The site considered here, on large ribosomal subunit protein uL23 from Candidatus Woykebacteria, poses a mixed chemical problem. Its helices, strand and loops place lysines and carboxylates among hydrophobic side chains, and a binder must cover the nonpolar surface without leaving buried polar groups unpaired. The binder is a nanobody, and both chains are numbered sequentially.

Target sequence: MKYIIKKPIFSEKSLAETESKKYTFEVEAKANKHQIRSAIEKAFNVNVLDIKTRIIHGKQKRNFRTRTAYSLSDKKIATVLVKADQKIDIFERKEK

Starting nanobody: QVQLQESGGGLVQPGGSLRLSCAASGLTSIFVQMSWYRQAPGKERELVATTGVGSSNTQYADSVKGRFTISRDNAKNTVSLQMNSLKPEDTAVYYCNLEDSARYRPADYWGQGTQVTVSS

This is the structural model for those sequences.
């Protein structure tokens, strides 16, 4: 069973961008912007005004300590702009 | 594979309260929308309340605003509907719905329903 939304990205940059209603997720690399927008709007019950995606390309690598080969899959990162009166509260910092 | 089990229905007097609960089993992701619908005899099923992941983006039918509150416990995969100030027109079978639209092939799941009857 394949999911479009894989996980939220919690970095200093992505968390700071939430103040501007921008939320960042790792998504399925083969998903297009329409699929990603629809999945996020439905899962979080929000309106997405804009979406930007980027791909982090996987490289073929070897672990020289274990002498094993492995391949890194491409990762797609999506940043969505949500309507100003909405928010995705799983990104809220817990300062209490 | 995903199963929804409602509970909490019953008979209540006008002005009374009930709390419905729906437990989801078989979920592999929290990125789902959960909703309550209701269907009165001879009428079409109507949306009552919807929530996504988290609690800040809820929606309600106009007829229940201010009286009903949807809430969700992601740790238990449970959605609840607190129904206050109940009226006879709230009498219906209430259904839990889960929409998994985060998949490439969206899936829609329904519970079997729980009866709510508001009568003096």
């Amino acid at each position: 069973m394949k999911y479009i939304i894989k996980k939220p990205i919690f970095s200093e940059k992505s968390l700071a961008e939430t103040e501007s209603k921008k939320y960042t997720f790792e998504v399925e690399a083969k998903a297009n912007k329409h699929q990603i927008r629809s999945a996020i709007e439905k899962a979080f019950n929000v309106n997405v005004l804009d979406i930007k995606t980027r791909i982090i390309h996987g490289k073929q690598k070897r672990n020289f300590r274990t002498r094993t080969a492995y391949s890194l899959s491409d990762k797609k990162i999506a940043t969505v702009l949500v309507k100003a009166d909405q928010k995705i509260d799983i990104f809220e910092r817990k300062e209490k | 594979q995903v199963q929804l089990q409602e509970s909490g229905g019953g008979l209540v007097q006008p002005g009374g309260s009930l709390r419905l609960s729906c437990a989801a089993s078989g979920l592999t992701s929290i990125f789902v929308q959960m909703s309550w619908y209701r269907q009165a005899p001879g009428k079409e099923r109507e949306l009552v309340a919807t929530t996504g992941v988290g609690s800040s983006n809820t929606q309600y039918a106009d007829s229940v605003k201010g009286r009903f509150t949807i809430s969700r416990d992601n740790a238990k995969n449970t959605v609840s509907l607190q129904m206050n100030s109940l009226k006879p027109e709230d009498t219906a079978v209430y259904y839990c719905n889960l929409e998994d639209s985060a998949r490439y092939r969206p899936a829609d799941y329904w519970g079997q329903g729980t009866q709510v009857t508001v009568s003096s």

All structures and binding effects described here are computed predictions, not experimental observations. Each variant is built on, and compared with, the current lead, initially the starting nanobody. Substitutions always refer to the binder.

## Position 52

In CDR2, p.Gly52Leu is predicted to impair binding. Glycine lies at the margin of target Ala43, Phe44 and Asn45, and the leucine variant cannot be placed reliably. Crowding is a plausible but unconfirmed cause.

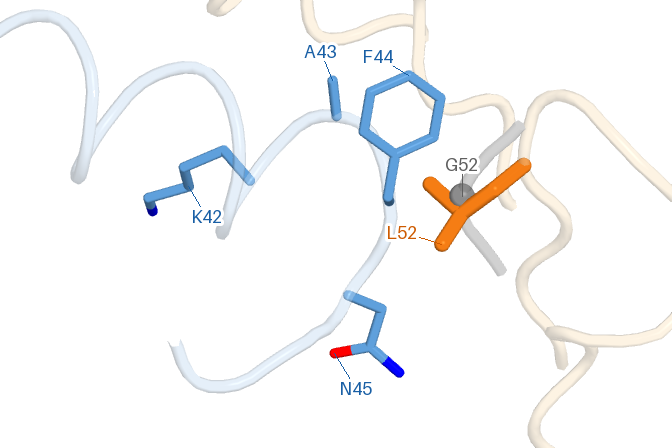
p.Gly52Leu near target Ala43, Phe44 and Asn45, with the old side chain gray, the new one orange and target residues blue. Each close-up shows one of several predicted models, with close polar atoms joined by dashes; some don't hold up in repeat predictions, and the text doesn't count them.

## Position 57

The substitution p.Asn57Thr is also predicted to impair binding. This CDR2 asparagine hydrogen-bonds to the backbone of target Phe44 and Lys87. Shorter, branched threonine may be unable to bridge them, although its complex is too uncertain to inspect.

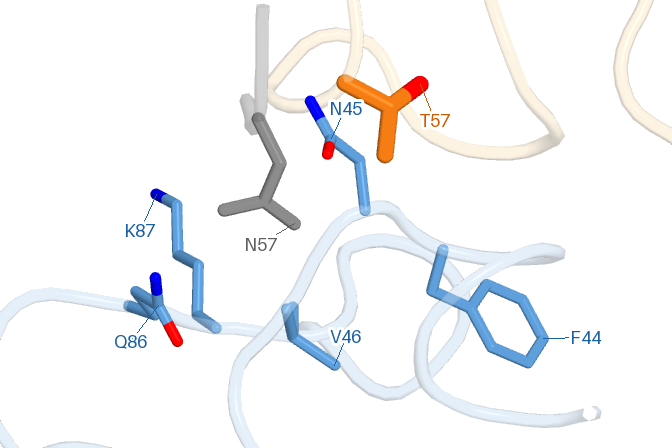
p.Asn57Thr near target Phe44, Asn45 and Lys87.

## Positions 31 and 104

The variant p.Phe31Tyr/p.Tyr104Phe is predicted to improve binding and becomes the current lead. In CDR1, Tyr31 still rests against target Ile5 and Phe44. In CDR3, Phe104 keeps its pocket among target Lys2, Ile4, Glu28, Ala31 and Gln35 and reaches Lys30, but the hydrogen bonds to the Lys2 and Ala31 backbone disappear. The contacts do not clearly explain the gain or assign it to either substitution.

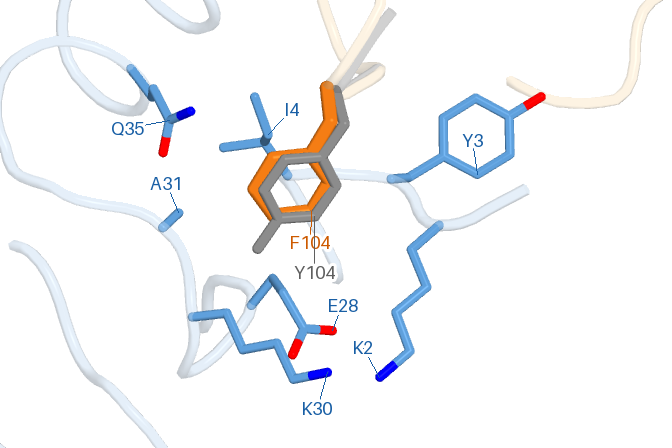
p.Tyr104Phe among target Lys2, Ile4, Glu28, Ala31 and Gln35.

## Position 59

With p.Gln59Leu, predicted binding is essentially unchanged, and the lead stays. Leucine lies more closely against target Asn45 than this CDR2 glutamine does, but a polar amide presumably offers little hydrophobic reward.

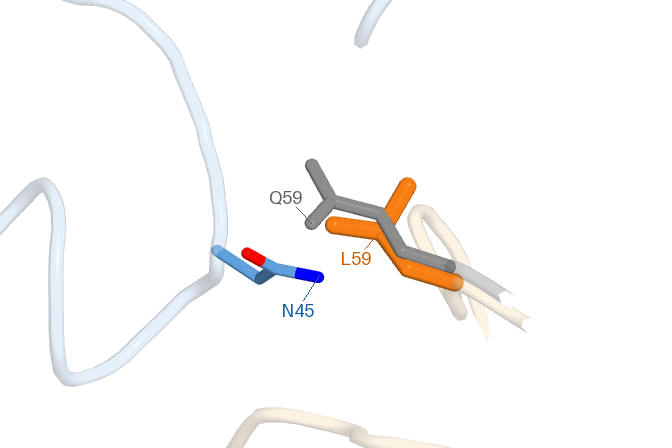
p.Gln59Leu beside target Asn45.

## Positions 33 and 53

Combining p.Gln33Arg/p.Val53Leu is predicted to improve binding, and both are carried forward. Where glutamine only grazes the target, the longer CDR1 Arg33 lies along Lys42 and hydrogen-bonds to its backbone. CDR2 Leu53 keeps the main-chain bond to target Ala43 and extends the hydrophobic contact from Phe44 to Ile90. Either gain could offset the hydrogen bond that binder Ser55 loses to target Asp89.

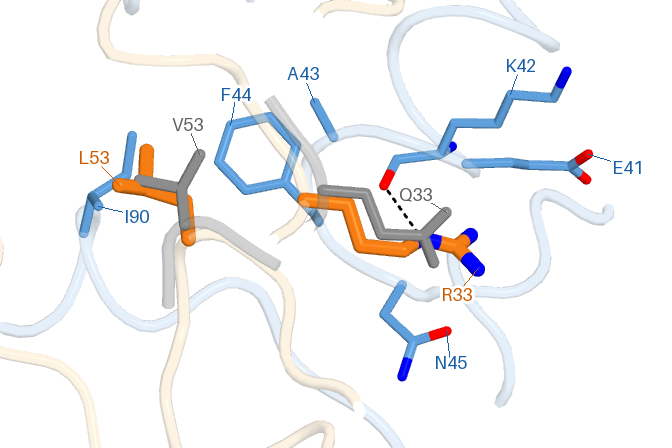
p.Gln33Arg/p.Val53Leu near target Lys42, Ala43, Phe44 and Ile90.

## Positions 29 and 100

The pair p.Ser29Gln/p.Asp100Glu is predicted to impair binding. CDR1 position 29 still touches target Tyr3, CDR3 position 100 still hydrogen-bonds to it, and binder Arg33 even gains a bond to target Asn45. The contacts leave the decline unexplained.

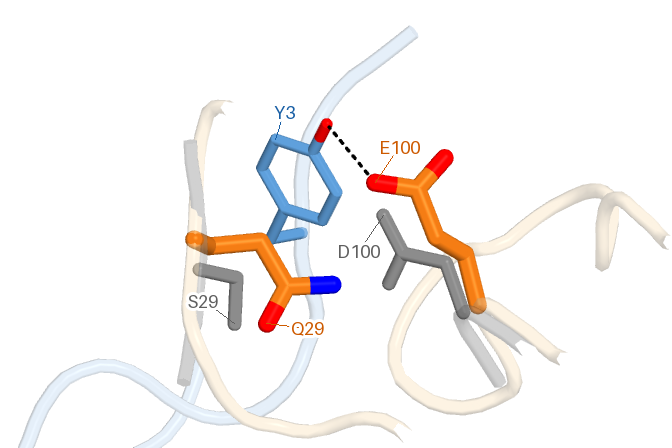
p.Ser29Gln/p.Asp100Glu around target Tyr3.

## Position 101

On its own, p.Ser101Ala is predicted to improve binding, giving a new lead. Both residues at this CDR3 position lie against target Lys42, and serine makes no hydrogen bond to it, so removing the hydroxyl may lower the cost of burial. Binder Ser55 also regains its bond to target Asp89, while binder Arg33 switches its bond from the target's Lys42 backbone to Asn45.

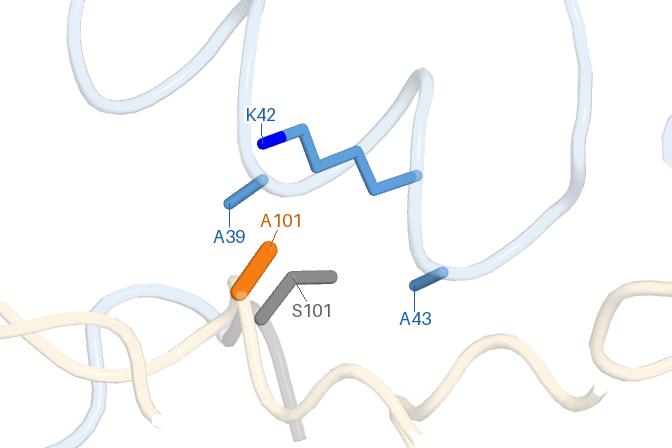
p.Ser101Ala near target Ala39, Lys42 and Ala43.

## Positions 31 and 52

For p.Tyr31Trp/p.Gly52Ala, the prediction is impaired binding. Both new side chains touch target Phe44, but position 31 loses target Ile5 and Ala43. Binder Leu53 also gives up Phe44 and its main-chain bond to Ala43, suggesting that the added bulk displaces a well-seated neighbour.

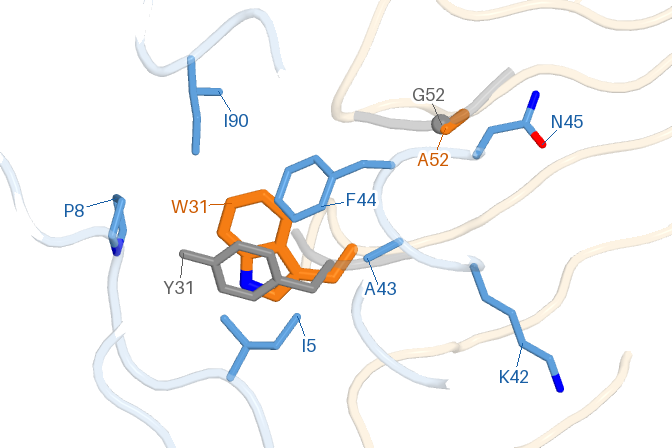
p.Tyr31Trp/p.Gly52Ala near target Ile5, Ala43 and Phe44.

## Position 28

In CDR1, p.Thr28Glu is predicted to improve binding and joins the lead. Glutamate preserves threonine's hydrogen bond and contact with target Tyr3 and adds a salt bridge to target Lys2. That charge pairing probably accounts for the gain, even though binder Arg103 now sits near the same lysine.

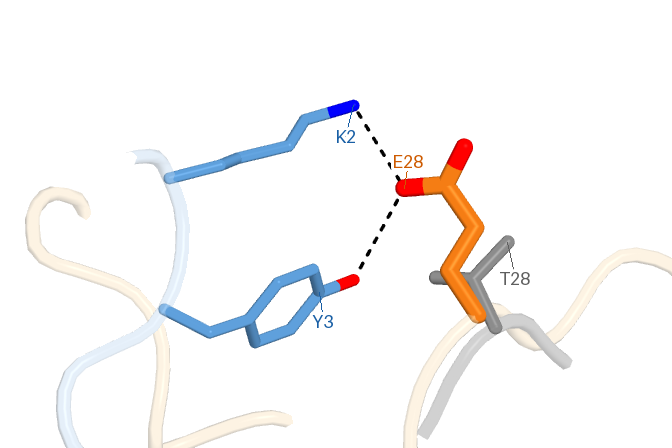
p.Thr28Glu beside target Lys2 and Tyr3.

## Positions 32 and 50

The variant p.Val32Leu/p.Thr50Ala is predicted to impair binding. These CDR1 and CDR2 positions remain peripheral to target Ala43 and Asn45, so the effect is probably indirect. Binder Glu99 gains a salt bridge to target Lys42, but binder Asp100 loses its bond to target Tyr3, and binder Arg33 its close fit against Asn45.

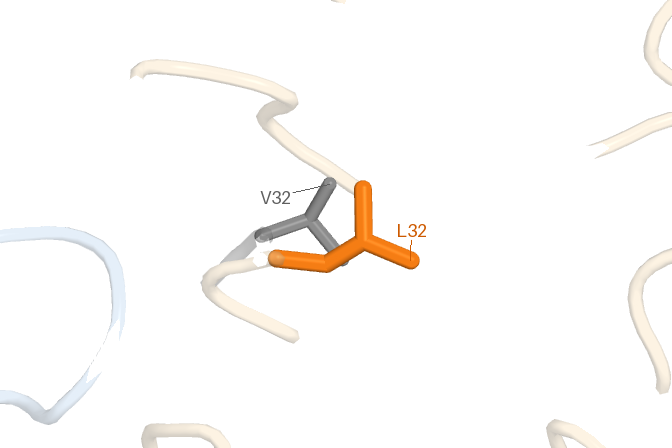
p.Val32Leu, with no target residue close enough to draw.

## Position 56

Predicted binding is about the same with p.Ser56Thr, which is not retained. In CDR2, threonine keeps contact with target Lys87 but loses serine's hydrogen bonds to target Asp89. Those bonds therefore appear dispensable in this setting.

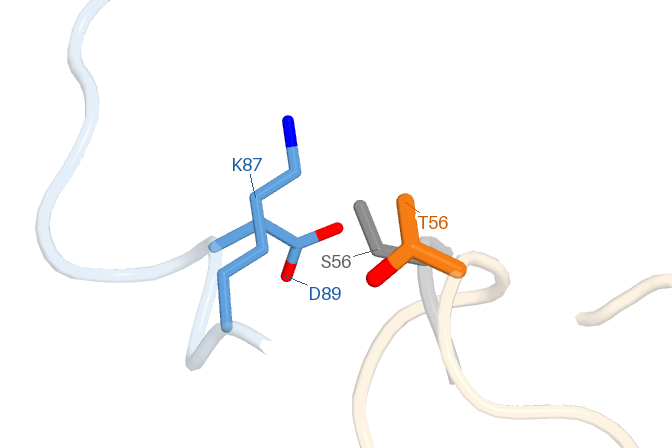
p.Ser56Thr beside target Lys87 and Asp89.

## Positions 28 and 56

Together, p.Glu28Val/p.Ser56Thr are predicted to impair binding. Valine still touches target Tyr3 but can neither hydrogen-bond to it nor pair with target Lys2. Thr56 again lacks the bonds to target Asp89, but since that substitution is neutral alone, losing the glutamate is the likely cause.

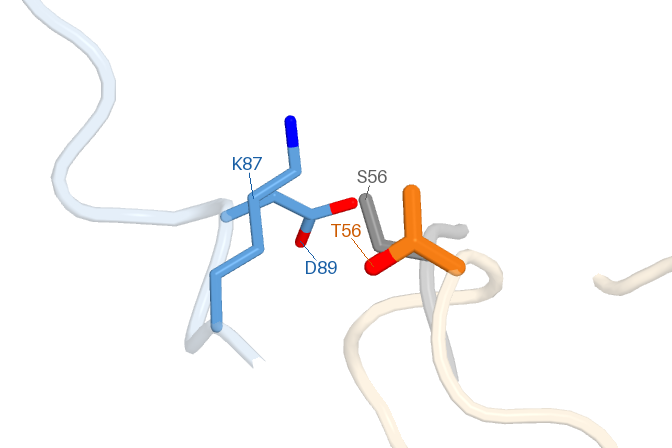
p.Ser56Thr near target Lys87 and Asp89 in the double variant.

## Positions 58 and 101

The combination p.Thr58Gln/p.Ala101Lys is predicted to impair binding severely. CDR2 position 58 stays at the fringe of target Asn45. Lys101, however, lies against target Lys42, which binder Arg33 also approaches, so repulsion is a reasonable suspect. Binder Asp100 loses its bond to target Tyr3, and binder Ala102 its contact with target Ile5.

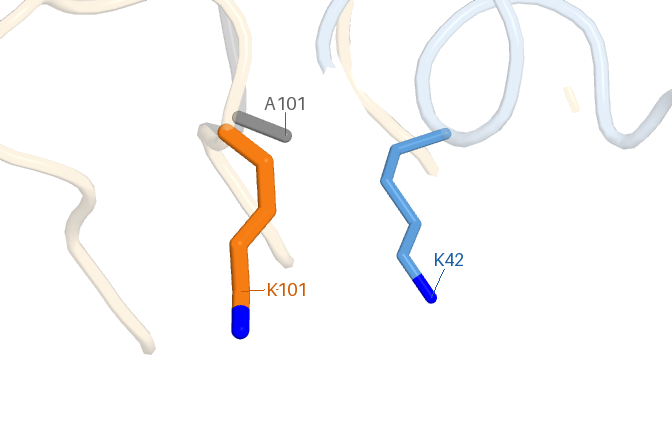
p.Ala101Lys beside target Lys42.

## Positions 31 and 103

With p.Tyr31Phe/p.Arg103Ala, a large impairment of binding is predicted. Phe31 keeps target Ile5 and Phe44 and adds Lys6, while CDR3 Ala103 still touches target Tyr3 and removes a like charge from beside Lys2. Binder Arg33 slips from target Asn45, but the contacts hardly explain so large a loss.

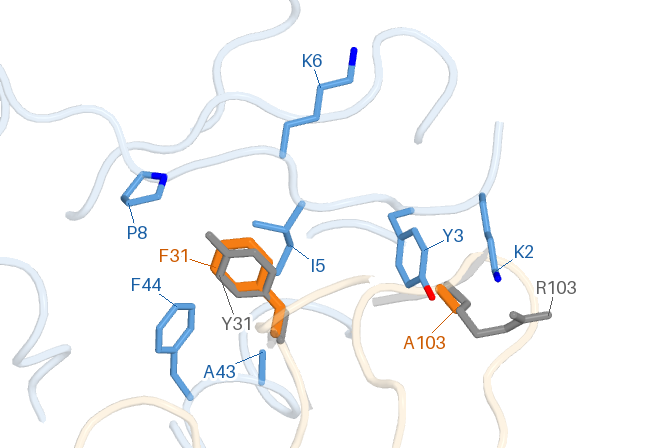
p.Tyr31Phe/p.Arg103Ala near target Lys2, Tyr3, Ile5 and Phe44.

## Positions 28 and 103

The variant p.Glu28Ile/p.Arg103Asp is likewise predicted to impair binding severely. Isoleucine forfeits the salt bridge to target Lys2 and the hydrogen bond to target Tyr3. Asp103 leaves Tyr3 and touches Lys2 without forming a replacement salt bridge. Binder Ala102 and Phe104 lose target Ile5 and Met1, respectively, suggesting a wider shift of CDR3.

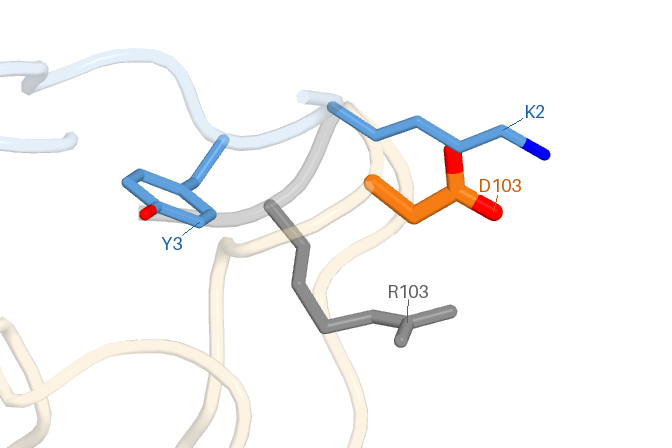
p.Arg103Asp near target Lys2 and Tyr3.

## Position 58

The substitution p.Thr58Ile leaves predicted binding much as it is and is not adopted. Both side chains only skim target Asn45. This tolerance indirectly supports Lys101 as the problem in p.Thr58Gln/p.Ala101Lys, although Gln58 is untested alone.

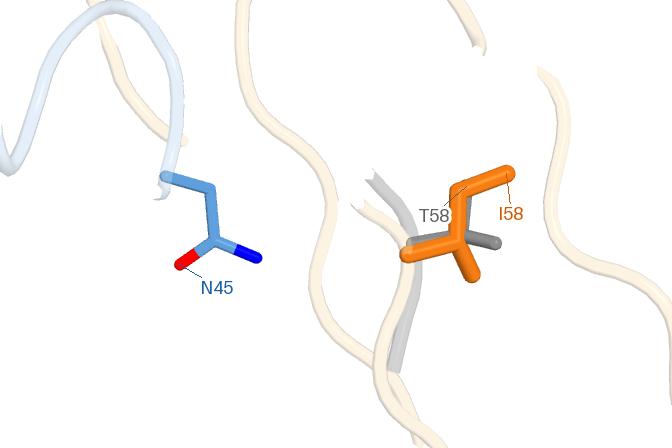
p.Thr58Ile near target Asn45.

## Positions 54 and 55

In CDR2, p.Gly54Ala/p.Ser55Ala is predicted to impair binding. Ala54 gains contact with target Phe44, but Ala55 loses the side-chain and main-chain hydrogen bonds to target Asp89. The missing hydroxyl, reduced loop flexibility or both may be responsible.

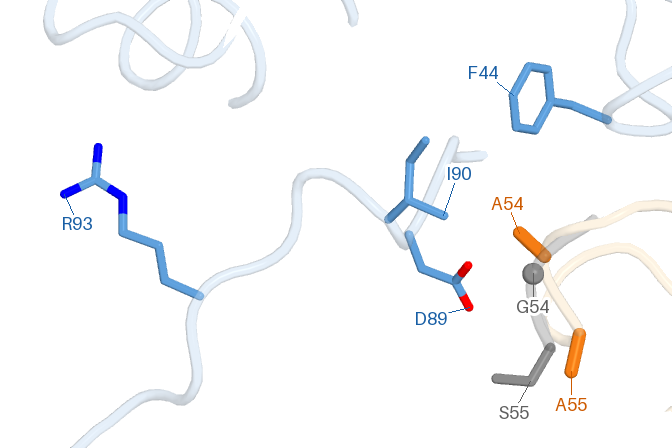
p.Gly54Ala/p.Ser55Ala near target Phe44 and Asp89.

## Positions 53 and 104

The pair p.Leu53Ser/p.Phe104Pro is predicted to impair binding sharply. Ser53 adds a hydrogen bond to the target Ala43 backbone but loses target Ile90. In the current lead, Phe104 fills a broad pocket and again bonds to the target Lys2 backbone. Proline, lacking both an aromatic ring and an amide hydrogen, retains only target Ile4. Binder Glu28 also loses its salt bridge, so several losses probably contribute.

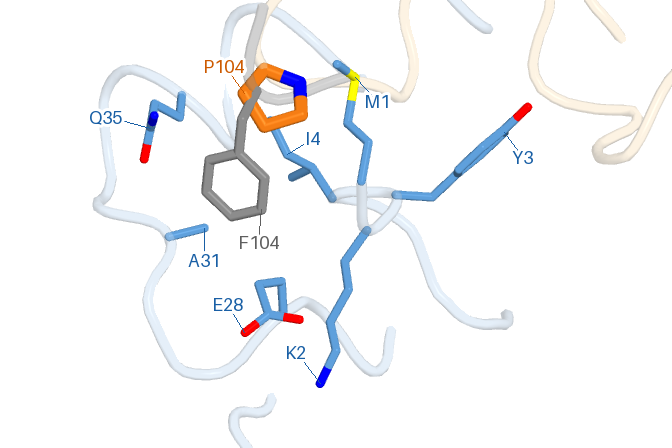
p.Phe104Pro among target Lys2, Ile4, Glu28, Ala31 and Gln35.

## Final design and site preferences

The best design overall carries p.Thr28Glu/p.Phe31Tyr/p.Gln33Arg/p.Val53Leu/p.Ser101Ala/p.Tyr104Phe. It is predicted to bind far better than the starting nanobody, with moderate confidence in the modelled interface.

Final sequence: QVQLQESGGGLVQPGGSLRLSCAASGLESIYVRMSWYRQAPGKERELVATTGLGSSNTQYADSVKGRFTISRDNAKNTVSLQMNSLKPEDTAVYYCNLEDAARFRPADYWGQGTQVTVSS

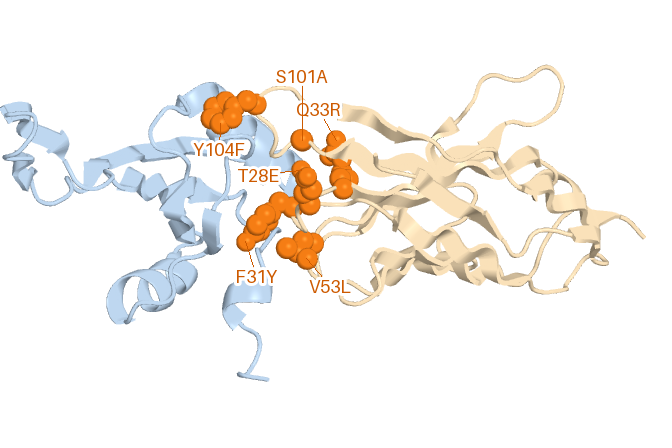
The final complex, with the target pale blue, the binder pale orange and side chains that differ from the start as orange spheres.

At the target's N-terminus, the predictions favor binder Glu28 to engage Lys2 and Tyr3, with binder Ser29, Asp100 and Arg103 also around Tyr3. Binder Ala102 and Phe104 pair with the target backbone, and the Phe104 ring fills the pocket beside target Ile4. Against target Lys42, they favor small, nonpolar Ala101.

Around target Phe44, the favored binder combination is aromatic Tyr31, aliphatic Leu53 and glycines at 52 and 54. Binder Arg33 reaches target Asn45, Asn57 bonds to the target backbone, and Ser55 bonds to target Asp89. Binder positions 56, 58 and 59 tolerate the single substitutions tried.

The predictions argue against bulk at binder position 52, threonine at 57, hydrophobic residues at 28, lysine at 101, alanine or aspartate at 103 and proline at 104. Only the first two are tested alone, so the other cautions are inferences from paired substitutions.